Target, Roadblock/LC7 domain containing protein from Trichomonas vaginalis: MSDIDAVLKNFGAQPGVIGSMVLKLNGQTVKSTFSDQETLKYAGLITEFVRKAKSSLENTLVSSPLNVIRIRSHKNEIIITPDNDYLLVVVQDASASP

Starting antibody Fv, with heavy (H:) and light (L:) chains each numbered sequentially: VH: EVQLQQSGPELVRPGASMKISCKASGYTFTNYRMNWVKQSHGKNLEWIGLIHSNGYGISYNQKFKGKATLTVDKSSSTAYMELLSLTSEDSAVYYCAREGVSFDGPRRIDYWGQGTTLTVSS VL: QAVVTQESALTTSPGETVTLTCRSSTGAVADRYYVNWVQEKPDHLFTGLIGGDNSRIPGVPARFSGSLIGDKAALTITGAQTEDEAIYFCALVYKKRAVFGGGTKLTVL

This is the structural model for those sequences.
Amino acid sequence: MSDIDAVLKNFGAQPGVIGSMVLKLNGQTVKSTFSDQETLKYAGLITEFVRKAKSSLENTLVSSPLNVIRIRSHKNEIIITPDNDYLLVVVQDASASP
Amino acid sequence: EVQLQQSGPELVRPGASMKISCKASGYTFTNYRMNWVKQSHGKNLEWIGLIHSNGYGISYNQKFKGKATLTVDKSSSTAYMELLSLTSEDSAVYYCAREGVSFDGPRRIDYWGQGTTLTVSS
Amino acid sequence: QAVVTQESALTTSPGETVTLTCRSSTGAVADRYYVNWVQEKPDHLFTGLIGGDNSRIPGVPARFSGSLIGDKAALTITGAQTEDEAIYFCALVYKKRAVFGGGTKLTVL
């Protein structure tokens, strides 16, 4: 079991986690717990969203690095954590406790 | 057409173990979770647990930890539940039930297997 | 965890509207749960009716609808038919867990 596969399995064990994926910043999928169709669709959308978020932060006087993006909608939450050239994406129930 | 075909009825002795199968057809097996449900006395439903057919996710009702083990075989589109150390209290009808979960879609328990009757005779 | 309560039995007549309810001991159902409704007919025939977004499962007649009323979930059958005589369960889904109610036996006379 690869280090990435073990990470995704560990998230999958958490009660509120719906699924997760690891992406490269160029939109390439490294690993995903979602269907191929959903992974392809959202890999592109998420990487573009992250690029815009990083650009927006660079345009502020604070110029802080992007550590995490948390998007909460009706009962769901998407957590995006950049790590070097990779993005860890976790989708969970909005009421889930860490 | 979505179908969940469960293995047939079983008569087993106390202390034995047994495995119930649930073969799925008519959909992409790895895109769904499979729930397992116990029906006692012909009415009461107890949720046993679920397993995501892609291998990334498993959850048990605390009452059934140590009693039930859930697995999947992706190549045959089959979910399994193994019941251990059987007693007369395990005599029931057991169901698999498909649950749709997606990145941005609703959560639906939609199709059910026909049930597997387990009788544990003393 | 949650105790899920449904009416034990209800009686209606063909053509009438009947509403079944589902309540959680943990508070308002809408706050955290995806509510599912399931029908059991004789010979252990289980069929999903309403999914967690209150939408009908494909193939379910339009007379079945799901809603949230106050702190409860509700299943409404508008214009009940004799074949609707069955046991109806709600299931509250949250954090990869589900809890079933005790079921409502609907009699259509």

All structures and outcomes here come from prediction, and none reflects a measured affinity.

## Round 1

Carrying L:K96M, the binder is probably weaker than the starting design. In CDR-L3, L:K96 hydrogen-bonds to the backbone of the target's G12, Q14 and V17 (target residues take no prefix), where a helix gives way to a loop. Methionine has no amino group to offer these carbonyls, which may explain why the complex cannot be modelled with confidence.

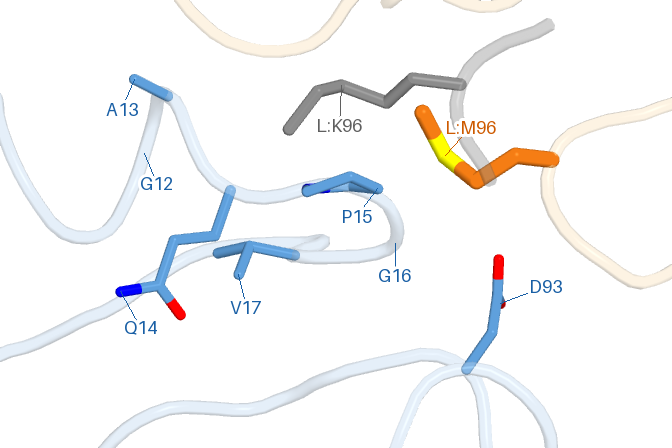
L:K96M beside G12, Q14 and V17, with the old side chain gray, the new one orange and target residues blue. The close-ups each come from a single predicted structure, whose polar contacts are dashed; the text goes by what most predictions agree on, which may be fewer bonds.

## Round 2

The predicted effect of L:Y33D on binding is neutral. The backbone hydrogen bond from this CDR-L1 position to K75 disappears, but neighboring L:Y34 gains one to the K75 backbone, perhaps compensating. The starting design stays.

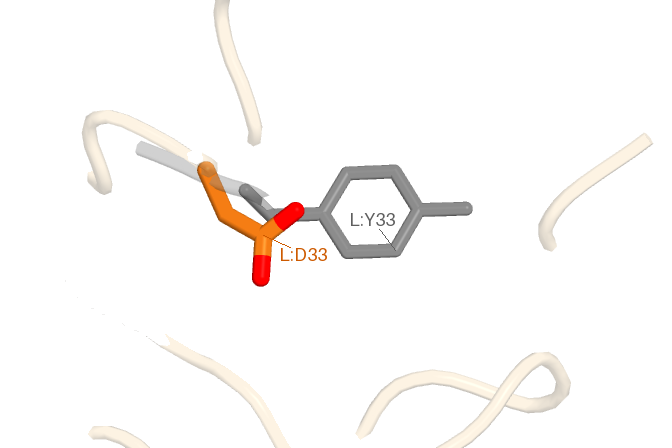
L:Y33D, with no target residue near enough to draw.

## Round 3

Together, H:G55Y, L:Y34N and L:K95W are predicted to preserve affinity, and none is kept. H:Y55 finds no stable contact, while L:N34 gives up the tyrosine's packing on K75 and hydrogen bond to N76. Tryptophan at L:95 still lies against P15 and G16 and keeps the backbone bond to D93. A new salt bridge from L:D53 to K75 may offset the losses.

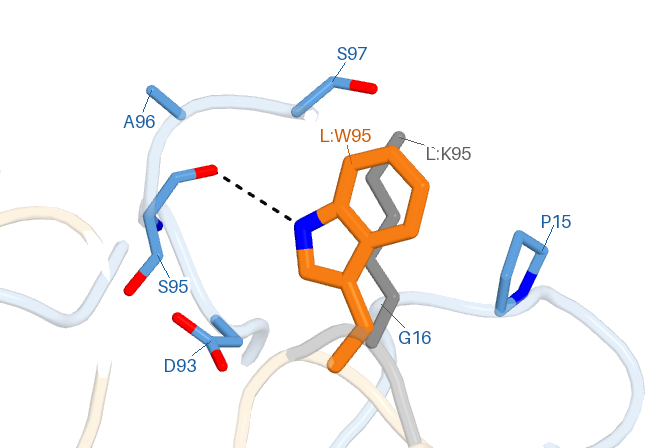
L:K95W among P15, G16 and D93.

## Round 4

For H:N31Q, H:Y56V and L:Y94W, the forecast is a large regression, with no reliable placement on the target. H:N31 and L:Y94 only graze the surface, whereas H:Y56 in CDR-H2 hydrogen-bonds to D5 and rests against L8, K9 and T33. Valine lacks both its reach and its hydroxyl, making it a plausible but unproven culprit.

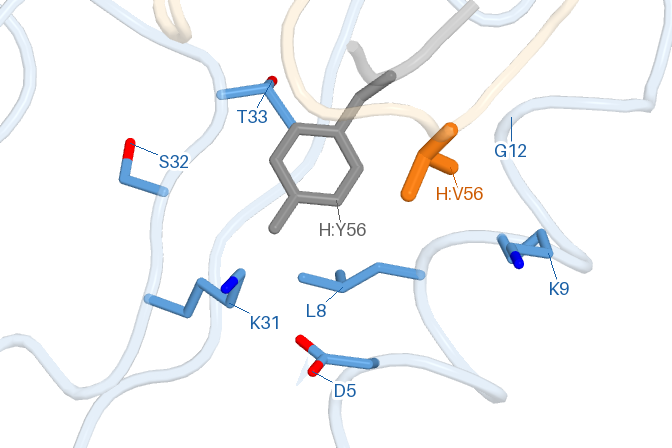
H:Y56V near D5, L8, K9 and T33.

## Round 5

With H:Y56S, H:G57Y and H:F103T, the binder is probably far weaker, and its position is again uncertain. H:G57 hardly meets the target, but H:F103 in CDR-H3 sits in a hydrophobic pocket lined by M21, F34, Y42, I46, I78 and V91. Making both H:56 and H:103 small and polar likely removes too much packing.

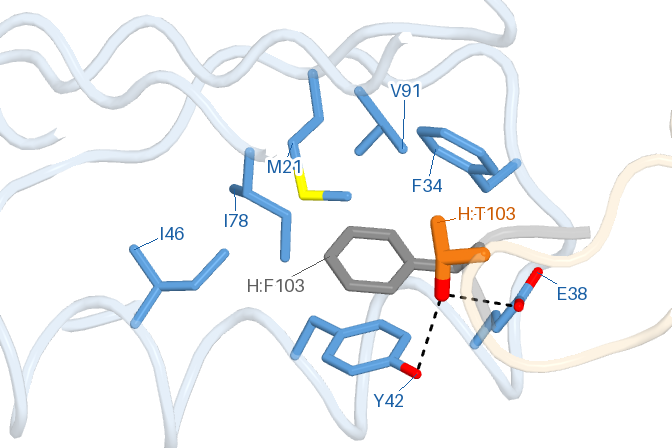
H:F103T amid M21, F34, Y42, I78 and V91.

## Round 6

The computed effect of H:F103Y, H:R107M and L:K96T is strongly unfavorable. No dependable structure emerges to separate three possible costs: a hydroxyl brought to the hydrophobic pocket, the loss of H:R107's salt bridge to D93, and the loss of L:K96's side-chain bonds to the target backbone.

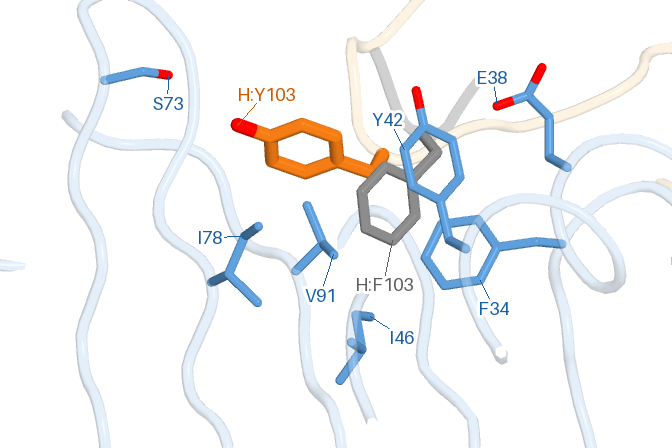
H:F103Y with F34, Y42, I46 and I78.

## Round 7

H:N54G, H:G57Y and L:Y34W are predicted to enhance affinity greatly. H:Y57 now covers G12 and I18 and hydrogen-bonds to the backbone of I18, on a strand that glycine did not reach. L:W34 keeps the packing on K75 but drops the bond to N76, and H:G54 drops the bond to T33.

The new tyrosine is the most visible gain, though it is not tested alone and also appears in round 5, without the support of H:Y56 and H:F103. All three edits enter the best design so far.

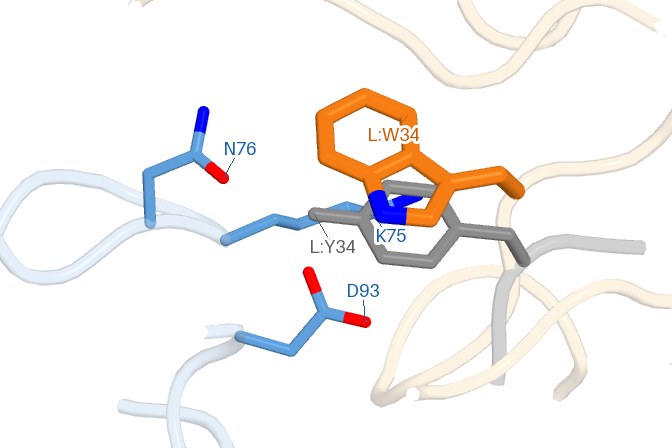
L:Y34W next to K75 and N76.

## Round 8

For L:W34Y, L:K95T and L:K96T, the prediction is a steep decline from the best design so far. L:Y34 recovers its bond to N76, but L:T95 loses P15 and the backbone bond to D93, and L:T96 merely brushes V17. Threonine seems too short to engage this loop as the lysines do.

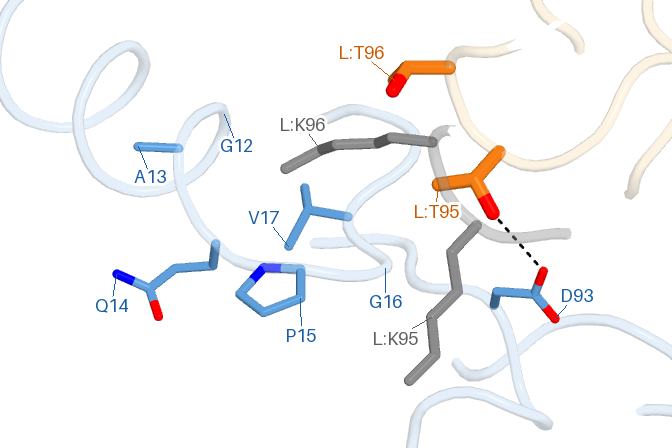
L:K95T and L:K96T along the G12–V17 stretch and D93.

## Round 9

Carrying H:V101F, the binder is probably stronger than the best design so far. This CDR-H3 position trades valine's contact with I18 for ring packing against F34. Elsewhere, H:H52 gains a hydrogen bond to the T33 backbone, L:D53 pairs with K75, and L:Y94 settles against D93. The edit acts alone, so it earns the credit, although part of the benefit may be indirect. It is kept.

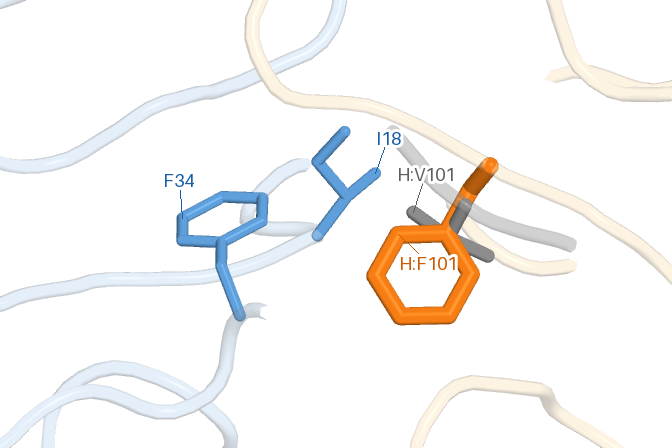
H:V101F with I18 and F34.

## Round 10

L:D31E has a negligible predicted effect on binding. Neither acid makes a lasting target contact from this CDR-L1 position, so the extra methylene presumably has nothing to reach. Aspartate stays.

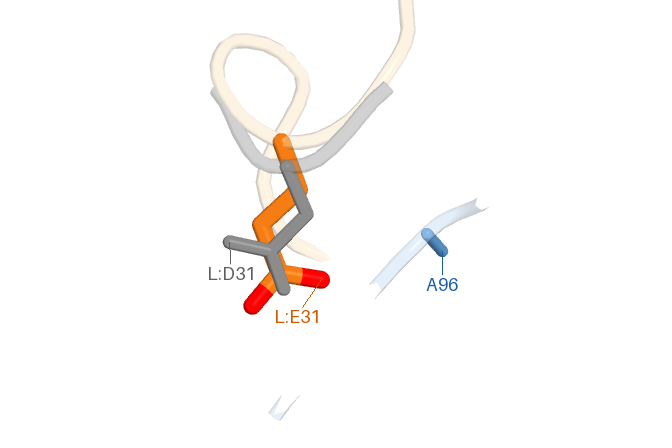
L:D31E in the vicinity of A96.

## Round 11

H:N31L, H:F103V and L:Y94A are predicted to reduce affinity sharply. H:L31 packs against S35 as asparagine does. H:V103 stays in the pocket but loses M21, I46 and V89, and L:A94 scarcely reaches D93. Thinner packing at these two sites is a reasonable explanation.

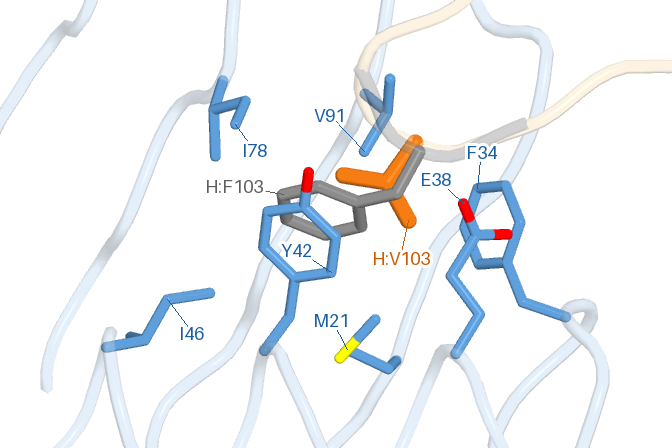
H:F103V in the pocket of M21, F34, Y42, I46 and V91.

## Round 12

For H:N31R, H:Y57I and H:F101H, the outlook is a large drop in predicted binding, with no trustworthy model of the complex. Isoleucine lacks the hydroxyl of H:Y57, histidine is a more polar partner for F34, and arginine adds bulk beside S35. Any of these could contribute.

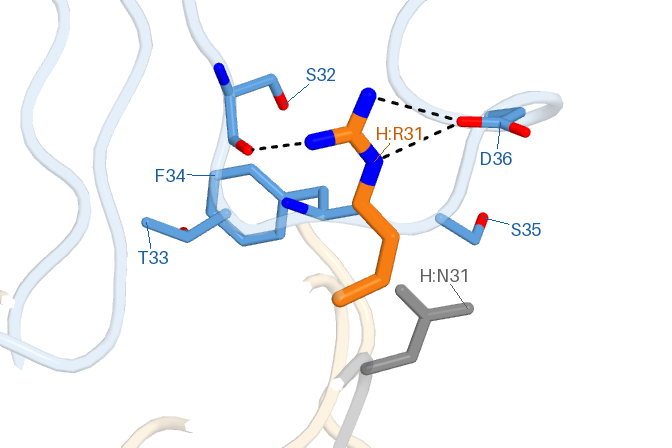
H:N31R alongside the target segment S32–D36.

## Round 13

With H:Y56F, H:F103L and L:Y94F, the binder is probably much weaker than the best design so far. H:F56 still packs on L8 and T33 but cannot hydrogen-bond to D5, and L:F94 retains only a faint contact with D93. H:L103, like valine before it, loses M21, I46 and V89. Both the missing hydroxyls and the altered pocket fit may matter.

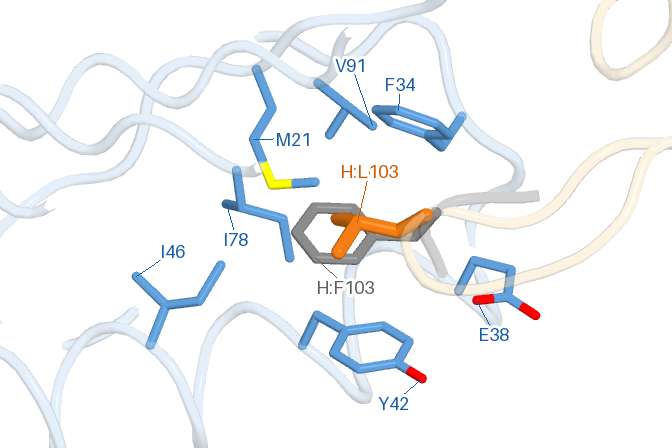
H:F103L surrounded by M21, F34, Y42, I78 and V91.

## Round 14

The modelled effect of H:N31G, H:S102T and H:F103I is favorable. In CDR-H1, H:G31 forms a backbone-to-backbone hydrogen bond with S35, and H:Y32 now packs there too. H:T102 rests against the helix residue E38, which serine only skims.

H:I103 loses I46 and V89 but, unlike valine and leucine, keeps M21, while its backbone bonds to both E38 and N76. The pocket therefore need not hold an aromatic ring, and shape may matter more than size. The three edits share the credit and are carried forward.

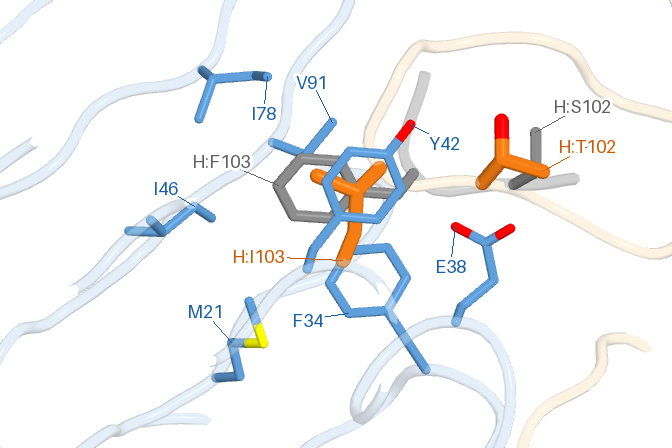
H:F103I and H:S102T near M21, F34, E38 and Y42.

## Round 15

Against the best design so far, H:F101Y, H:T102Y and L:K96M are predicted to reduce affinity. H:Y101 adds a hydrogen bond to the T33 backbone, and H:Y102 still lies on E38. However, L:M96 exchanges the lysine's backbone bonds for packing on I18, and the bonds from H:G31 to S35 and H:D104 to Y42 vanish. Round 1 makes methionine the leading suspect.

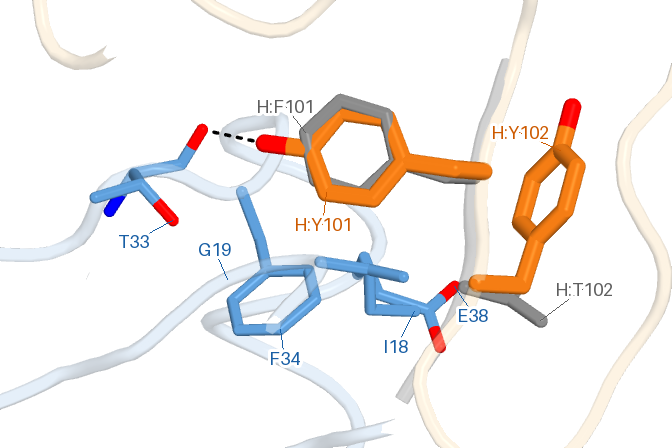
H:F101Y and H:T102Y near I18, T33, F34 and E38.

## Round 16

For L:D31S, L:D53T and L:Y94F, the prediction is a step down. L:31 remains marginal, with a slight touch on H74. In CDR-L2, neutral L:T53 forfeits the salt bridge to K75, and L:F94 again loosens the contact with D93. Either loss could account for the decline.

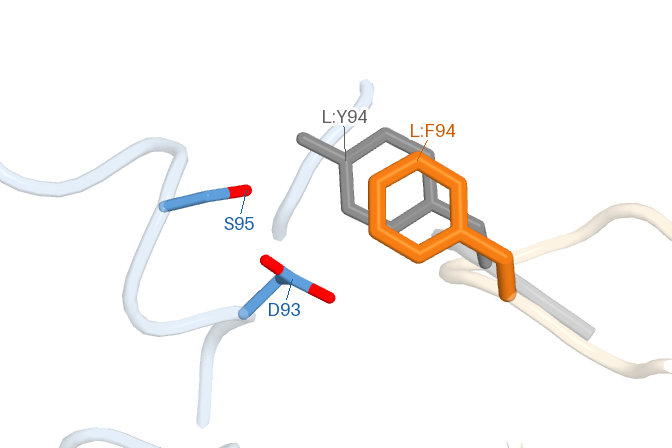
L:Y94F beside D93 and S95.

## Round 17

Carrying H:T102S, L:D53Q and L:K96R, the binder is probably weaker than the best design so far. Arginine maintains the lysine's hydrogen bonds to the target backbone, and H:S102 swaps packing on E38 for a hydrogen bond. L:Q53 cannot sustain the salt bridge to K75, a loss shared with round 16 and a plausible cause, though not an isolated one.

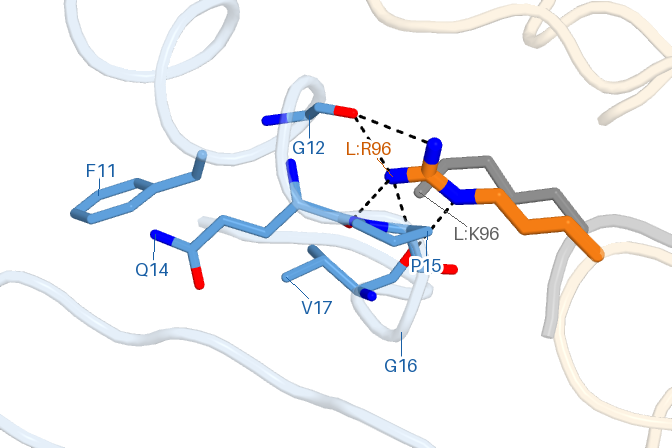
L:K96R facing G12, Q14, P15 and V17.

## What the target favors

The best design overall comes from round 14, with a confidently modelled interface and predicted binding far above the start. It carries H:N31G, H:N54G, H:G57Y, H:V101F, H:S102T, H:F103I and L:Y34W.

Final design: VH: EVQLQQSGPELVRPGASMKISCKASGYTFTGYRMNWVKQSHGKNLEWIGLIHSGGYYISYNQKFKGKATLTVDKSSSTAYMELLSLTSEDSAVYYCAREGFTIDGPRRIDYWGQGTTLTVSS VL: QAVVTQESALTTSPGETVTLTCRSSTGAVADRYWVNWVQEKPDHLFTGLIGGDNSRIPGVPARFSGSLIGDKAALTITGAQTEDEAIYFCALVYKKRAVFGGGTKLTVL

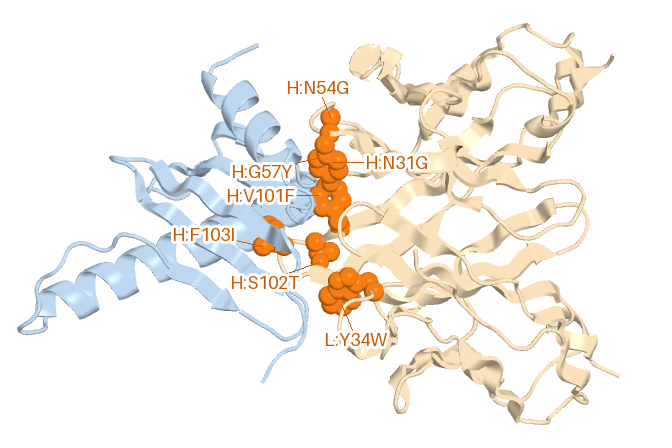
The final complex, with the target pale blue, the binder pale orange and side chains changed from the start as orange spheres.

The predictions favor a hydrophobic core from CDR-H3: isoleucine or phenylalanine at H:103, reaching M21 in the pocket, and phenylalanine at H:101 against F34. Beside it, they favor tyrosines that both pack and hydrogen-bond, H:Y56 at D5 and H:Y57 at I18, with glycine at H:31 meeting the S35 backbone.

Around this core, the favored residues are polar partners: lysine at L:96 for the G12–V17 backbone, aspartate at L:53 for K75, and H:R107 and L:Y94 for D93. L:Y33 and L:D31 appear more tolerant of change.

The predictions argue against methionine or threonine at L:96, a neutral L:53, stripping hydroxyls from the contacting tyrosines, and a small or polar residue at H:103. Only the warning against methionine rests on a lone edit; the others are inferred from combinations.